Biochemist: The target is an outer membrane protein beta-barrel domain-containing protein from Bacteroidota, and the binder is a minibinder of three helices. What kind of surface does the binder meet?
Target: MAQDVSFGVKAGANFSNAKTEADSESATGDVKAGLVLGVFSRMMLTDAFAIQPEILYSQEGYKDGKNAKMNLSYVNIPVMAKVFLAEGFNLQAGPQLGILAGKKAKIGDERVDIDDMKSINFSLNFGAGYDFEQGLSIEARYCLGLTNVDDSELAEFLDMTTKTRSFQLTLGYRF
Starting binder: HHHHHEESFEELIEELDDMDPEEQAEVFAEFAEEMVEMIKENGHPEAAELAREFFAPVTEIIADQ

Predicted complex (target, then binder):
Amino acid sequence: MAQDVSFGVKAGANFSNAKTEADSESATGDVKAGLVLGVFSRMMLTDAFAIQPEILYSQEGYKDGKNAKMNLSYVNIPVMAKVFLAEGFNLQAGPQLGILAGKKAKIGDERVDIDDMKSINFSLNFGAGYDFEQGLSIEARYCLGLTNVDDSELAEFLDMTTKTRSFQLTLGYRF
Amino acid sequence: HHHHHEESFEELIEELDDMDPEEQAEVFAEFAEEMVEMIKENGHPEAAELAREFFAPVTEIIADQ
């Protein structure tokens, strides 16, 4: 049985925030939009099932009111299982490894690099999409970060953990 | 412009990380237009226009952050 492997590019937006917890209290930042750009390979293992590894540059983060935001730039490597239910319509799920590429805060007009130490963000992604025969695809995903992404001394002192959340909309093209 | 894959990947990511929302929207729009042109060159002009219609509001959302 021949495998059908194609390659593509995709682009779109994240709508992300983060949830910070300390003891029995929690806070969720305001939603921040950011860009997603990347490449993928769709490996059709059967007519109804594909594995799709991707490499994405993803701008994520959260806002705190009008004057403060946290930018978290990731190189994300999701590996998605895609199940095709009717023609191009599919449901998808898979793990994602995120490697922090940049962490910047903006307070008023000031921009501050907070930490250049690399962090790993492990996530689970769930979504749906439609793969068109001519090569377009549209995908919507919800990405749940499972690991603490704030390893600052202040967060450790206050016993706080922060996990990312993101809703992603992309359009891709397989060539 | 430079050869090879020019600066390292770290340098490219640092440039992206330093952009404000309007600059990020410009990078997104350039990437999106390259995708649209690729779709046209592969003989799918109607799909290319659908892609352009998808990317336009996304570009605006990114710029307004």
């Amino acid at each position: 049985m021949a495998q059908d492997v194609s390659f593509g590019v995709k682009a779109g937006a994240n709508f992300s925030n983060a949830k910070t917890e300390a003891d029995s209290e929690s806070a969720t930042g305001d939603v921040k939009a950011g860009l997603v750009l990347g490449v993928f390979s769709r490996m059709m293992l059967t007519d109804a099932f594909a594995i799709q590894p991707e490499i994405l540059y993803s701008q994520e983060g959260y806002k705190d009111g009008k004057n403060a935001k946290m930018n978290l730039s990731y190189v994300n490597i999701p590996v998605m299982a895609k199940v095709f239910l009717a023609e191009g319509f599919n449901l998808q799920a898979g793990p994602q490894l995120g490697i922090l590429a940049g962490k910047k805060a903006k307070i008023g007009d000031e921009r501050v690099d907070i930490d250049d130490m690399k962090s790993i963000n492990f996530s689970l992604n769930f979504g749906a999409g439609y793969d068109f025969e001519q090569g377009l695809s549209i995908e919507a995903r919800y990405c749940l970060g499972l690991t603490n992404v704030d390893d600052s001394e202040l967060a450790e002192f206050l016993d706080m953990t922060t996990k990312t959340r993101s809703f992603q909309l992309t359009l891709g093209y397989r060539f | 412009h430079h050869h090879h894959h020019e600066e390292s990947f770290e340098e490219l990511i640092e440039e992206l990380d330093d952009m404000d929302p309007e600059e990020q929207a410009e990078v997104f729009a350039e990437f999106a237009e390259e995708m649209v042109e690729m779709i046209k060159e592969n003989g799918h002009p109607e799909a290319a226009e659908l892609a352009r219609e998808f990317f336009a509001p996304v570009t605006e959302i990114i710029a307004d952050q």

Structural biologist: Mostly the faces of neighbouring beta strands. The target offers a greasy stretch (Val9, Ala11, Leu35, Leu37, Val39), a second one (Leu136, Leu169, Leu171, Tyr173, Phe175), and a more mixed edge with Tyr57, Ser73, Ala101 and Lys104. In the starting binder, helix 2 lays Phe28, Phe31, Met35 and Met38 across the greasy strands, helix 3 adds Phe54 and Phe55, and helix 1 covers the mixed edge. No binding was measured: the structures and the effects alike are a structure prediction model's output.

Biochemist: The starting binder is the current lead, then. Take Ile13Lys, in helix 1. Ile13 packs against the target's Tyr57 and Ala101. What does a lysine do there?

Structural biologist: Predicted affinity is higher, so this variant becomes the current lead. Lys13 keeps Ala101 but gives up Tyr57, while the binder's Phe31 picks up Val9. A likely reason is that this spot lies near the rim, where a long charged chain can stay partly in water.

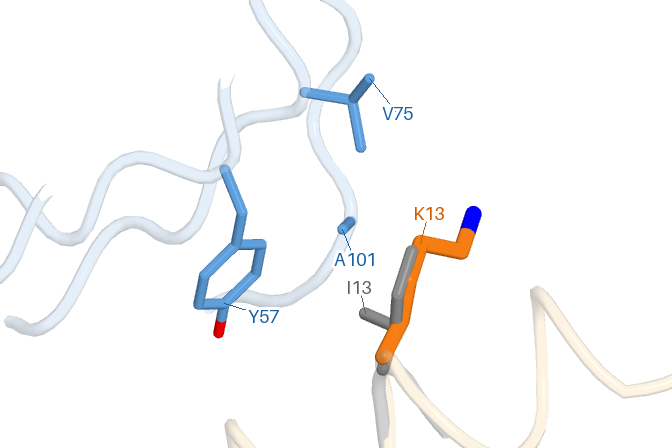
Close-up of Ile13Lys, with the old side chain in gray, the new one in orange and the target's Tyr57, Val75 and Ala101 in blue. Each close-up shows one of several predicted models, with close polar atoms joined by dashes; the text follows the consensus of the predictions, so the two can differ.

Biochemist: Next, Leu16Met + Phe31Met. Leu16 sits on Tyr57 from helix 1, and Phe31 reaches Val9, Ala11 and Leu37 from the middle of helix 2. Can methionine replace both?

Structural biologist: The pair is predicted to weaken binding severely, and the current lead stays. The model cannot place either methionine with confidence. Perhaps the flexible chains fill the space less well than leucine and a flat aromatic ring, but the two swaps came together, so neither can be blamed alone.

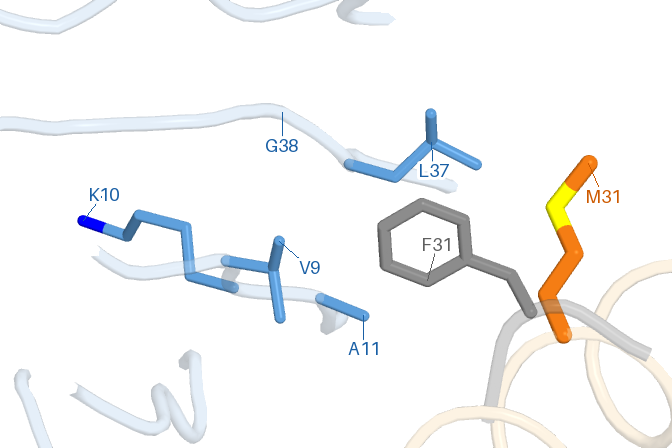
Close-up of Phe31Met beside the target's Val9, Lys10, Ala11, Leu37 and Gly38.

Biochemist: What about Glu14Arg? Glu14 is in helix 1 and has no steady contact with the target, so this reverses a charge outside the direct interface.

Structural biologist: Even so, predicted affinity is lower, and the lead is unchanged. Arg14 finds no steady partner either. Elsewhere, the binder's Asp17 loses its hydrogen bond to Ser73, and Gln24 gains contact with Gln59. That lost bond may contribute, but the contacts don't really explain the result.

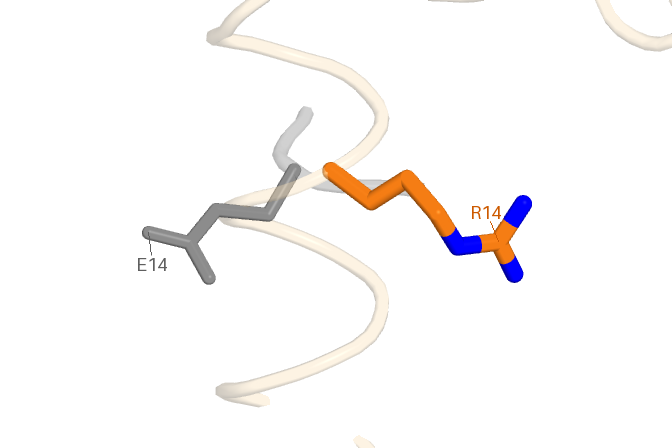
Close-up of Glu14Arg, with the old binder laid onto the new pose and no target residue close enough to be drawn.

Biochemist: Back to position 13 with Lys13Gln. The lysine packs on Ala101; glutamine is shorter and uncharged but still polar.

Structural biologist: This swap is predicted to weaken binding by a wide margin, so Lys13 stays in the lead. Gln13 has no reliably modelled position. Losing the charge and some length may matter, though the contacts give no firm reason for so large a drop.

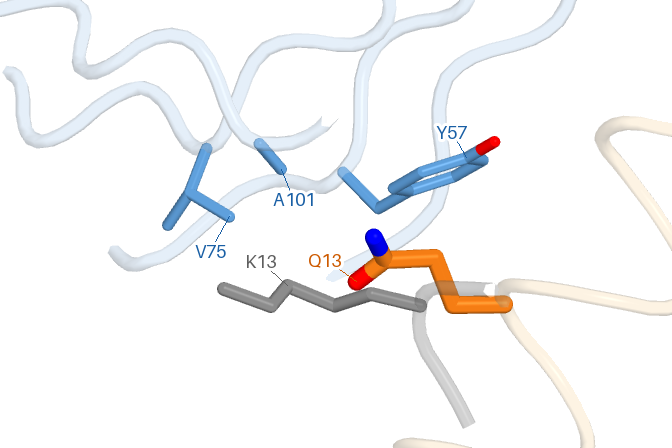
Close-up of Lys13Gln with the target's Tyr57, Val75 and Ala101.

Biochemist: Now Ile39Met, toward the end of helix 2. Ile39 packs against Leu136 and Tyr173. Does an unbranched chain serve as well?

Structural biologist: It serves better: predicted affinity is higher, and this variant is the new current lead. Met39 holds the same two target residues. Around it, Val27 reaches Leu35 and His44 reaches Tyr173, while the salt bridge from Asp18 to Lys104 disappears. Methionine's flexibility may let it fit this greasy pocket more easily.

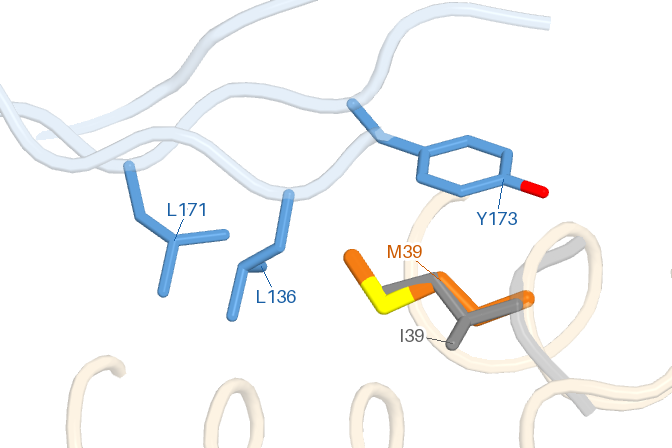
Close-up of Ile39Met with the target's Leu136, Leu171 and Tyr173.

Biochemist: Consider Lys13Val + Arg52Glu. In the current lead Lys13 only grazes Ala101, and Arg52, in helix 3, has no steady target contact.

Structural biologist: Predicted affinity is lower, and the lead holds. Val13 does pack on Tyr57, and Glu52 still contacts nothing steadily. Meanwhile Gln24 loses Leu35, and Leu16 loses a backbone hydrogen bond to Gln59. Those losses may outweigh the new valine contact, but the pair can't be separated here.

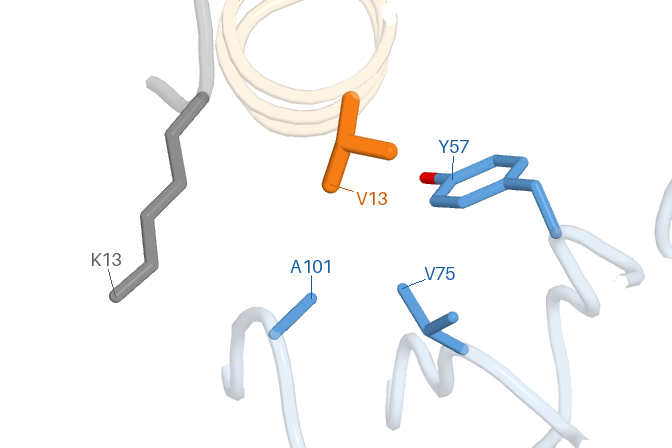
Close-up of Lys13Val, with the old binder laid onto the new pose and the target's Tyr57, Val75 and Ala101 shown.

Biochemist: Then Asn42Gly + Ile62Asn. Asn42, at the end of helix 2, hydrogen-bonds to Tyr173. Ile62, near the end of helix 3, packs on Gly34 and Leu35.

Structural biologist: Together they are predicted to weaken binding drastically, so neither is carried forward. Gly42 has no side chain to make that hydrogen bond, and Asn62 has no steady contact. Putting a polar group where a greasy one met Leu35 is a plausible cost, as is the lost bond; their shares are unknown.

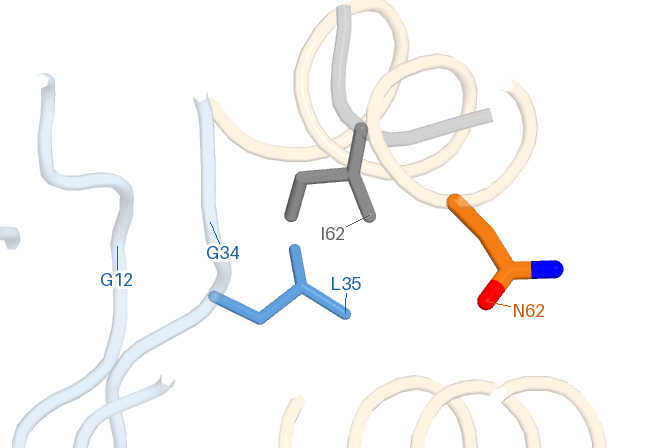
Close-up of Ile62Asn with the target's Gly12, Gly34 and Leu35.

Biochemist: Ala51Phe fills a small position. Ala51 faces the target from helix 3 and packs on Leu171. Is there room for a ring?

Structural biologist: Apparently not. Predicted affinity is far lower, and the current lead keeps Ala51. The model gives Phe51 no dependable position. The simplest inference is size: helix 3 already lies close to the strand, and a large ring would be hard to fit between them.

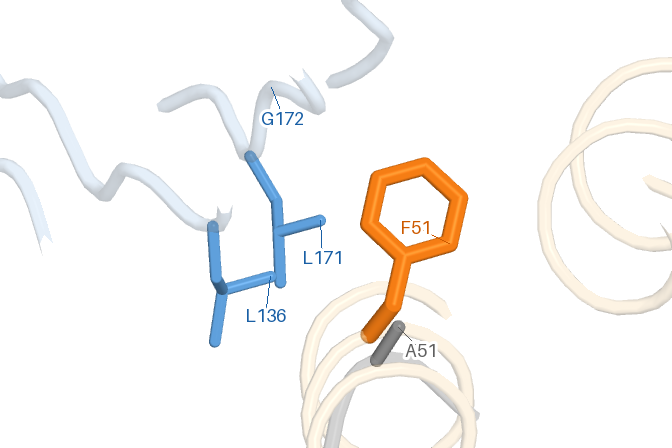
Close-up of Ala51Phe, with the variant laid onto the earlier design's pose and the target's Leu136, Leu171 and Gly172 shown.

Biochemist: One turn earlier in helix 3, Ala47 lightly touches Gln134 and Leu136. What happens with Ala47Asn?

Structural biologist: The swap is predicted to weaken binding, and the lead stays put. Asn47 packs on Leu136 but not on Gln134. Nearby, Leu50 loses Leu136 and His44 loses Tyr173, although Asp18 regains its salt bridge with Lys104. A short polar side chain against greasy Leu136 is probably a poor match.

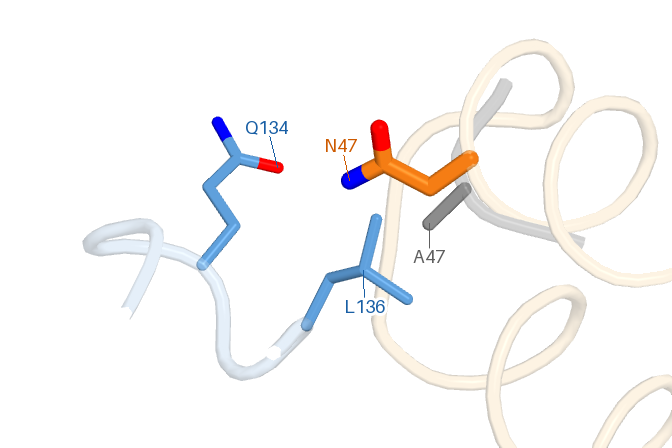
Close-up of Ala47Asn with the target's Gln134 and Leu136.

Biochemist: And Ala47Gln, from the same alanine? It has the same amide group on a longer chain.

Structural biologist: Predicted affinity is essentially unchanged, so the current lead remains. Gln47 packs on both Gln134 and Leu136. The extra length may let its amide sit near polar Gln134 rather than only against leucine, which would offset the cost seen with asparagine.

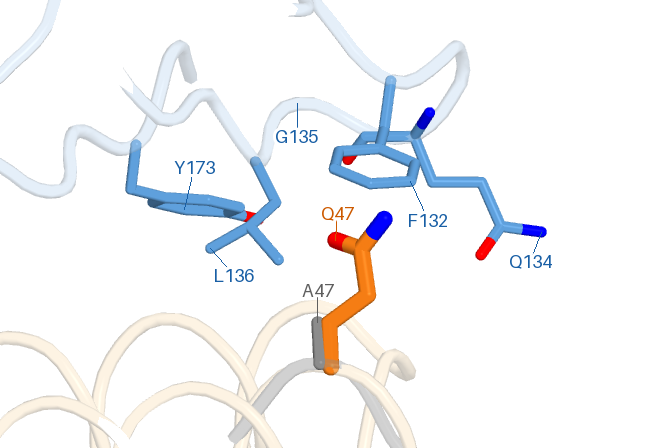
Close-up of Ala47Gln with the target's Phe132, Gln134, Gly135, Leu136 and Tyr173.

Biochemist: Here is a triple in helix 1: His5Met + Lys13Val + Asp17Pro. His5 has no steady target contact, Lys13 grazes Ala101, and Asp17 packs on Gly102.

Structural biologist: This combination is predicted to strengthen binding, and it becomes the current lead. Met5 still has no steady contact, Val13 packs on Val75, and Pro17 packs on Tyr57 and Ser73. Phe9 also reaches Ile55, and Asp18 forms its salt bridge with Lys104. More nonpolar contact along helix 1 is a reasonable explanation, but no single swap earns the credit.

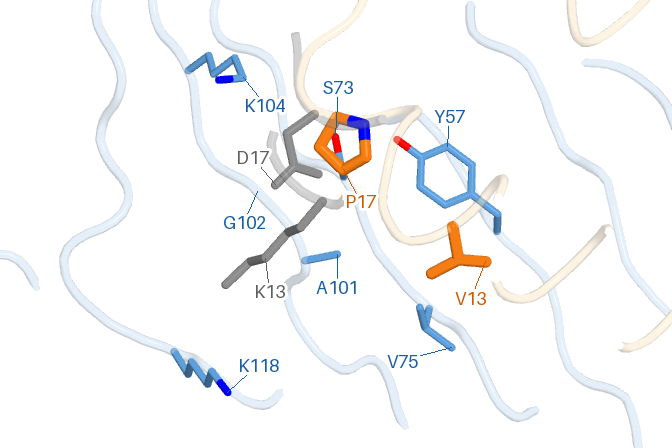
Close-up of Asp17Pro and Lys13Val with the target's Tyr57, Ser73, Val75, Ala101, Gly102, Lys104 and Lys118.

Biochemist: Now Val13Pro + Pro17Leu + Phe28Met. Val13 packs on Val75, Pro17 on Tyr57 and Ser73, and Phe28, in helix 2, on Ala11, Gly12 and Leu35.

Structural biologist: Predicted affinity is lower, and the lead is kept. Pro13 has no steady contact. Leu17 packs on Ala101, and its backbone hydrogen-bonds to Ser73. Met28 keeps Gly12 and Leu35 but not Ala11. Reduced nonpolar contact at 13 and 28 may be the cause, with no way to divide it among the three.

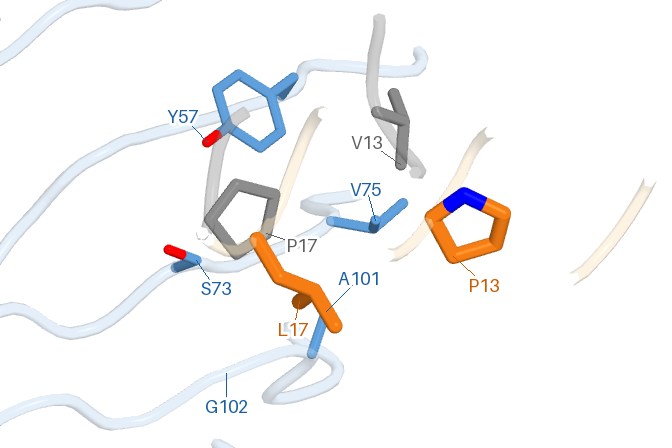
Close-up of Pro17Leu and Val13Pro with the target's Tyr57, Ser73, Val75, Ala101 and Gly102.

Biochemist: Glu6Phe + Val27Ala involves two residues without steady target contact: Glu6 near the start of helix 1, and Val27 in helix 2.

Structural biologist: Predicted affinity is higher, and this variant takes over as the current lead. Phe6 packs on Val9, Val39 and Phe175, while Ala27 still touches nothing steadily. Phe9 adds Val39, and Leu12 adds Leu37. An aromatic ring suits that greasy patch far better than a charged glutamate, so Phe6 is the likelier contributor, though the pair was not split.

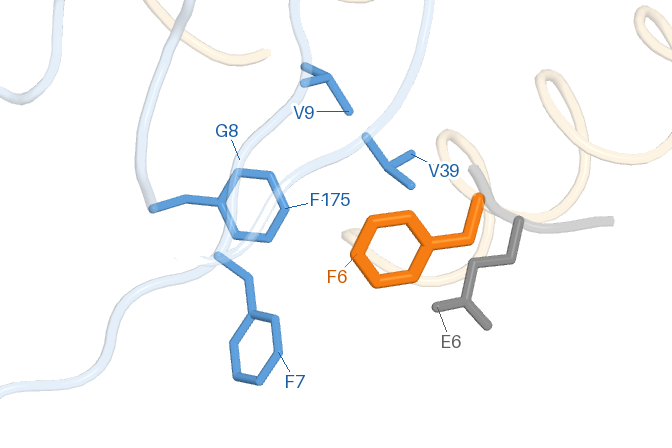
Close-up of Glu6Phe with the target's Phe7, Gly8, Val9, Val39 and Phe175.

Biochemist: Pro17Asp puts the original aspartate back into the current lead. Pro17 packs on Tyr57 and Ser73, and Lys104 is close by. Might the charge help?

Structural biologist: It is predicted to weaken binding greatly, so Pro17 stays. Asp17 has no confidently modelled position. Being a single swap, this one does isolate the preference for proline in this lead. Burying a charge against Tyr57 may cost more than nearby Lys104 repays.

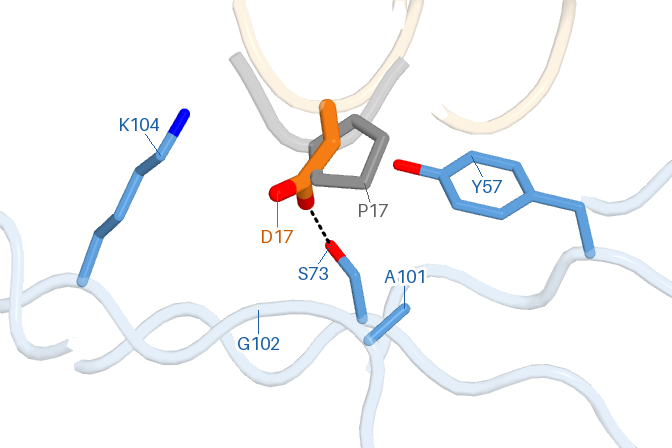
Close-up of Pro17Asp with the target's Tyr57, Ser73, Ala101, Gly102 and Lys104.

Biochemist: What of Asp20Glu, in the loop after helix 1? Asp20 has no steady contact, and the swap only lengthens an acidic side chain.

Structural biologist: Predicted affinity barely moves, so the current lead is retained. Glu20 does reach Arg111 and forms a salt bridge with it. On an exposed loop, such a pair probably gains little, because both charges are already comfortable in water.

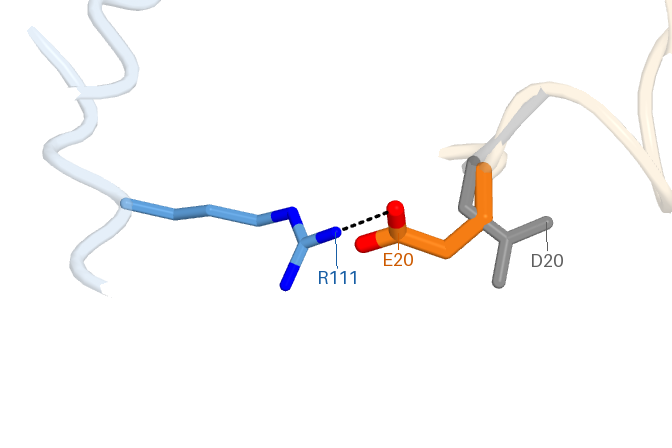
Close-up of Asp20Glu with the target's Arg111.

Biochemist: Next, Pro17Asn + Phe54Tyr + Ile61Leu. Pro17 packs on Tyr57 and Ser73; Phe54, in helix 3, packs on Leu169, Thr170 and Leu171; Ile61 just brushes Ala33.

Structural biologist: The triple has much lower predicted affinity, and the lead stands. Asn17 hydrogen-bonds to Tyr57, Ser73 and the backbone of Ala101. Tyr54 bonds to the backbone of Leu169, and Leu61 packs on Phe15 and Ala33. So new polar contacts don't rescue it. Phe6 loses Phe175 and Phe9 loses Leu37, which may matter, but the fault can't be assigned to one swap.

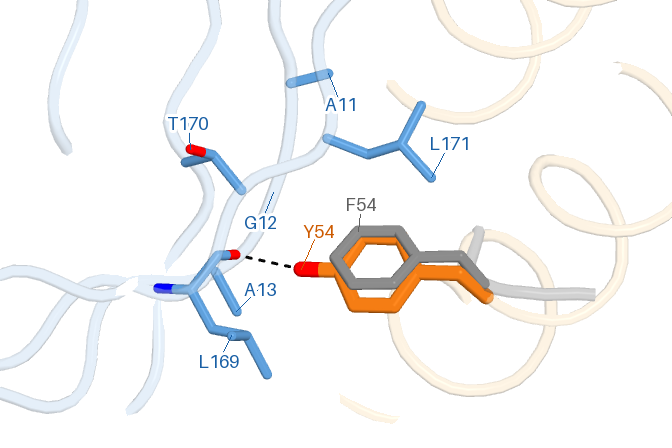
Close-up of Phe54Tyr with the target's Ala11, Gly12, Ala13, Leu169, Thr170 and Leu171.

Biochemist: Phe31Tyr adds a hydroxyl to the ring in the middle of helix 2. Phe31 packs on Val9, Ala11 and Leu37.

Structural biologist: Predicted affinity is about the same, and the current lead is left as it is. Tyr31 keeps Ala11 and Leu37, loses Val9, and gains a hydrogen bond to the backbone of Gly38. The gain and the loss plausibly cancel.

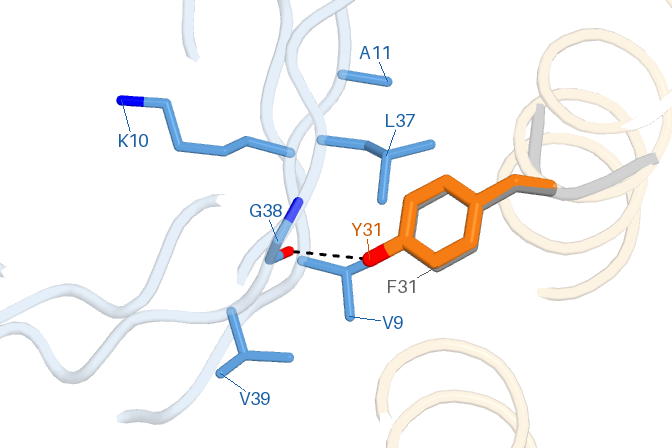
Close-up of Phe31Tyr with the target's Val9, Lys10, Ala11, Leu37, Gly38 and Val39.

Biochemist: And Pro17Glu? Glutamate is longer than aspartate, so it might get past Tyr57 and Ser73, where Pro17 packs.

Structural biologist: Predicted affinity falls steeply, and Pro17 is kept. Glu17 hydrogen-bonds to Tyr57 and Ser73, and its backbone bonds to Lys104. Yet helix 1 loses contacts elsewhere: His2 with Phe175, Met5 with Val9, Phe6 with Val39. Those greasy contacts may be worth more than the new polar ones.

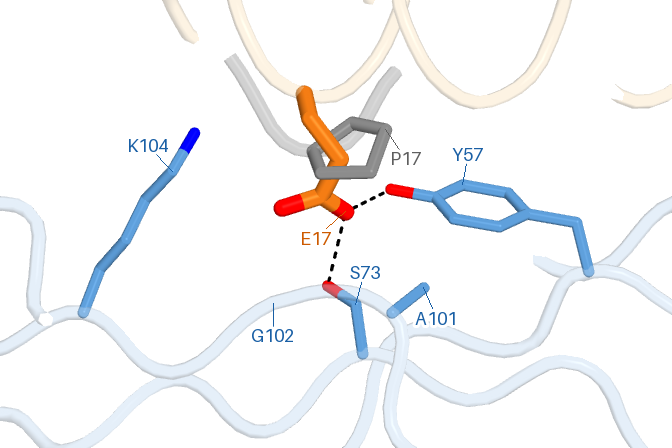
Close-up of Pro17Glu with the target's Tyr57, Ser73, Ala101, Gly102 and Lys104.

Biochemist: So which binder comes out on top, and how does it differ from the start?

Structural biologist: The one carrying His5Met, Glu6Phe, Ile13Val, Asp17Pro, Val27Ala and Ile39Met. Its predicted affinity is far higher than the starting binder's.
Best binder: HHHHMFESFEELVEELPDMDPEEQAEAFAEFAEEMVEMMKENGHPEAAELAREFFAPVTEIIADQ

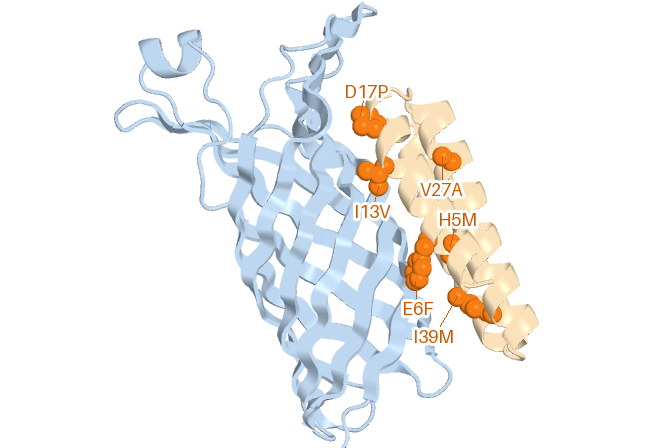
The whole final complex, with the target in pale blue, the binder in pale orange and the side chains that differ from the start as orange spheres.

Biochemist: What does this target want from a binder, then?

Structural biologist: Above all, the predictions favor nonpolar side chains that cover the strands. In helix 1, Phe6, Phe9, Leu12 and Leu16 line up along Val9, Leu35, Leu37, Val39 and Tyr57. In helix 2, Phe28, Phe31, Met35, Met38 and Met39 carry the centre; position 31 accepts tyrosine as readily as phenylalanine, and position 39 favors methionine over isoleucine. In helix 3, Phe54, Phe55, Val58 and Ile62 do similar work, while position 51 needs to stay small.

Biochemist: And the polar edge?

Structural biologist: Position 17 favors proline. Aspartate and glutamate each do much worse alone, and asparagine and leucine appear only in losing combinations. Position 13 gives no simple rule: lysine beats isoleucine early on and glutamine does badly, yet valine loses in one combination and wins in another. Asn42 bonding to Tyr173 looks worth keeping, though its loss was only seen alongside Ile62Asn. Position 47 tolerates alanine or glutamine, but not asparagine.

Biochemist: What should a designer avoid?

Structural biologist: The predictions disfavor a large ring at 51, an acidic residue at 17, and reversing the charge at 14, even though that residue touches nothing. A polar residue at 62 and methionine at 16 or 31 are suspect, but those swaps were never seen alone. An added hydrogen bond or salt bridge isn't enough by itself: at 17, 20 and 31, new polar contacts bring no predicted gain.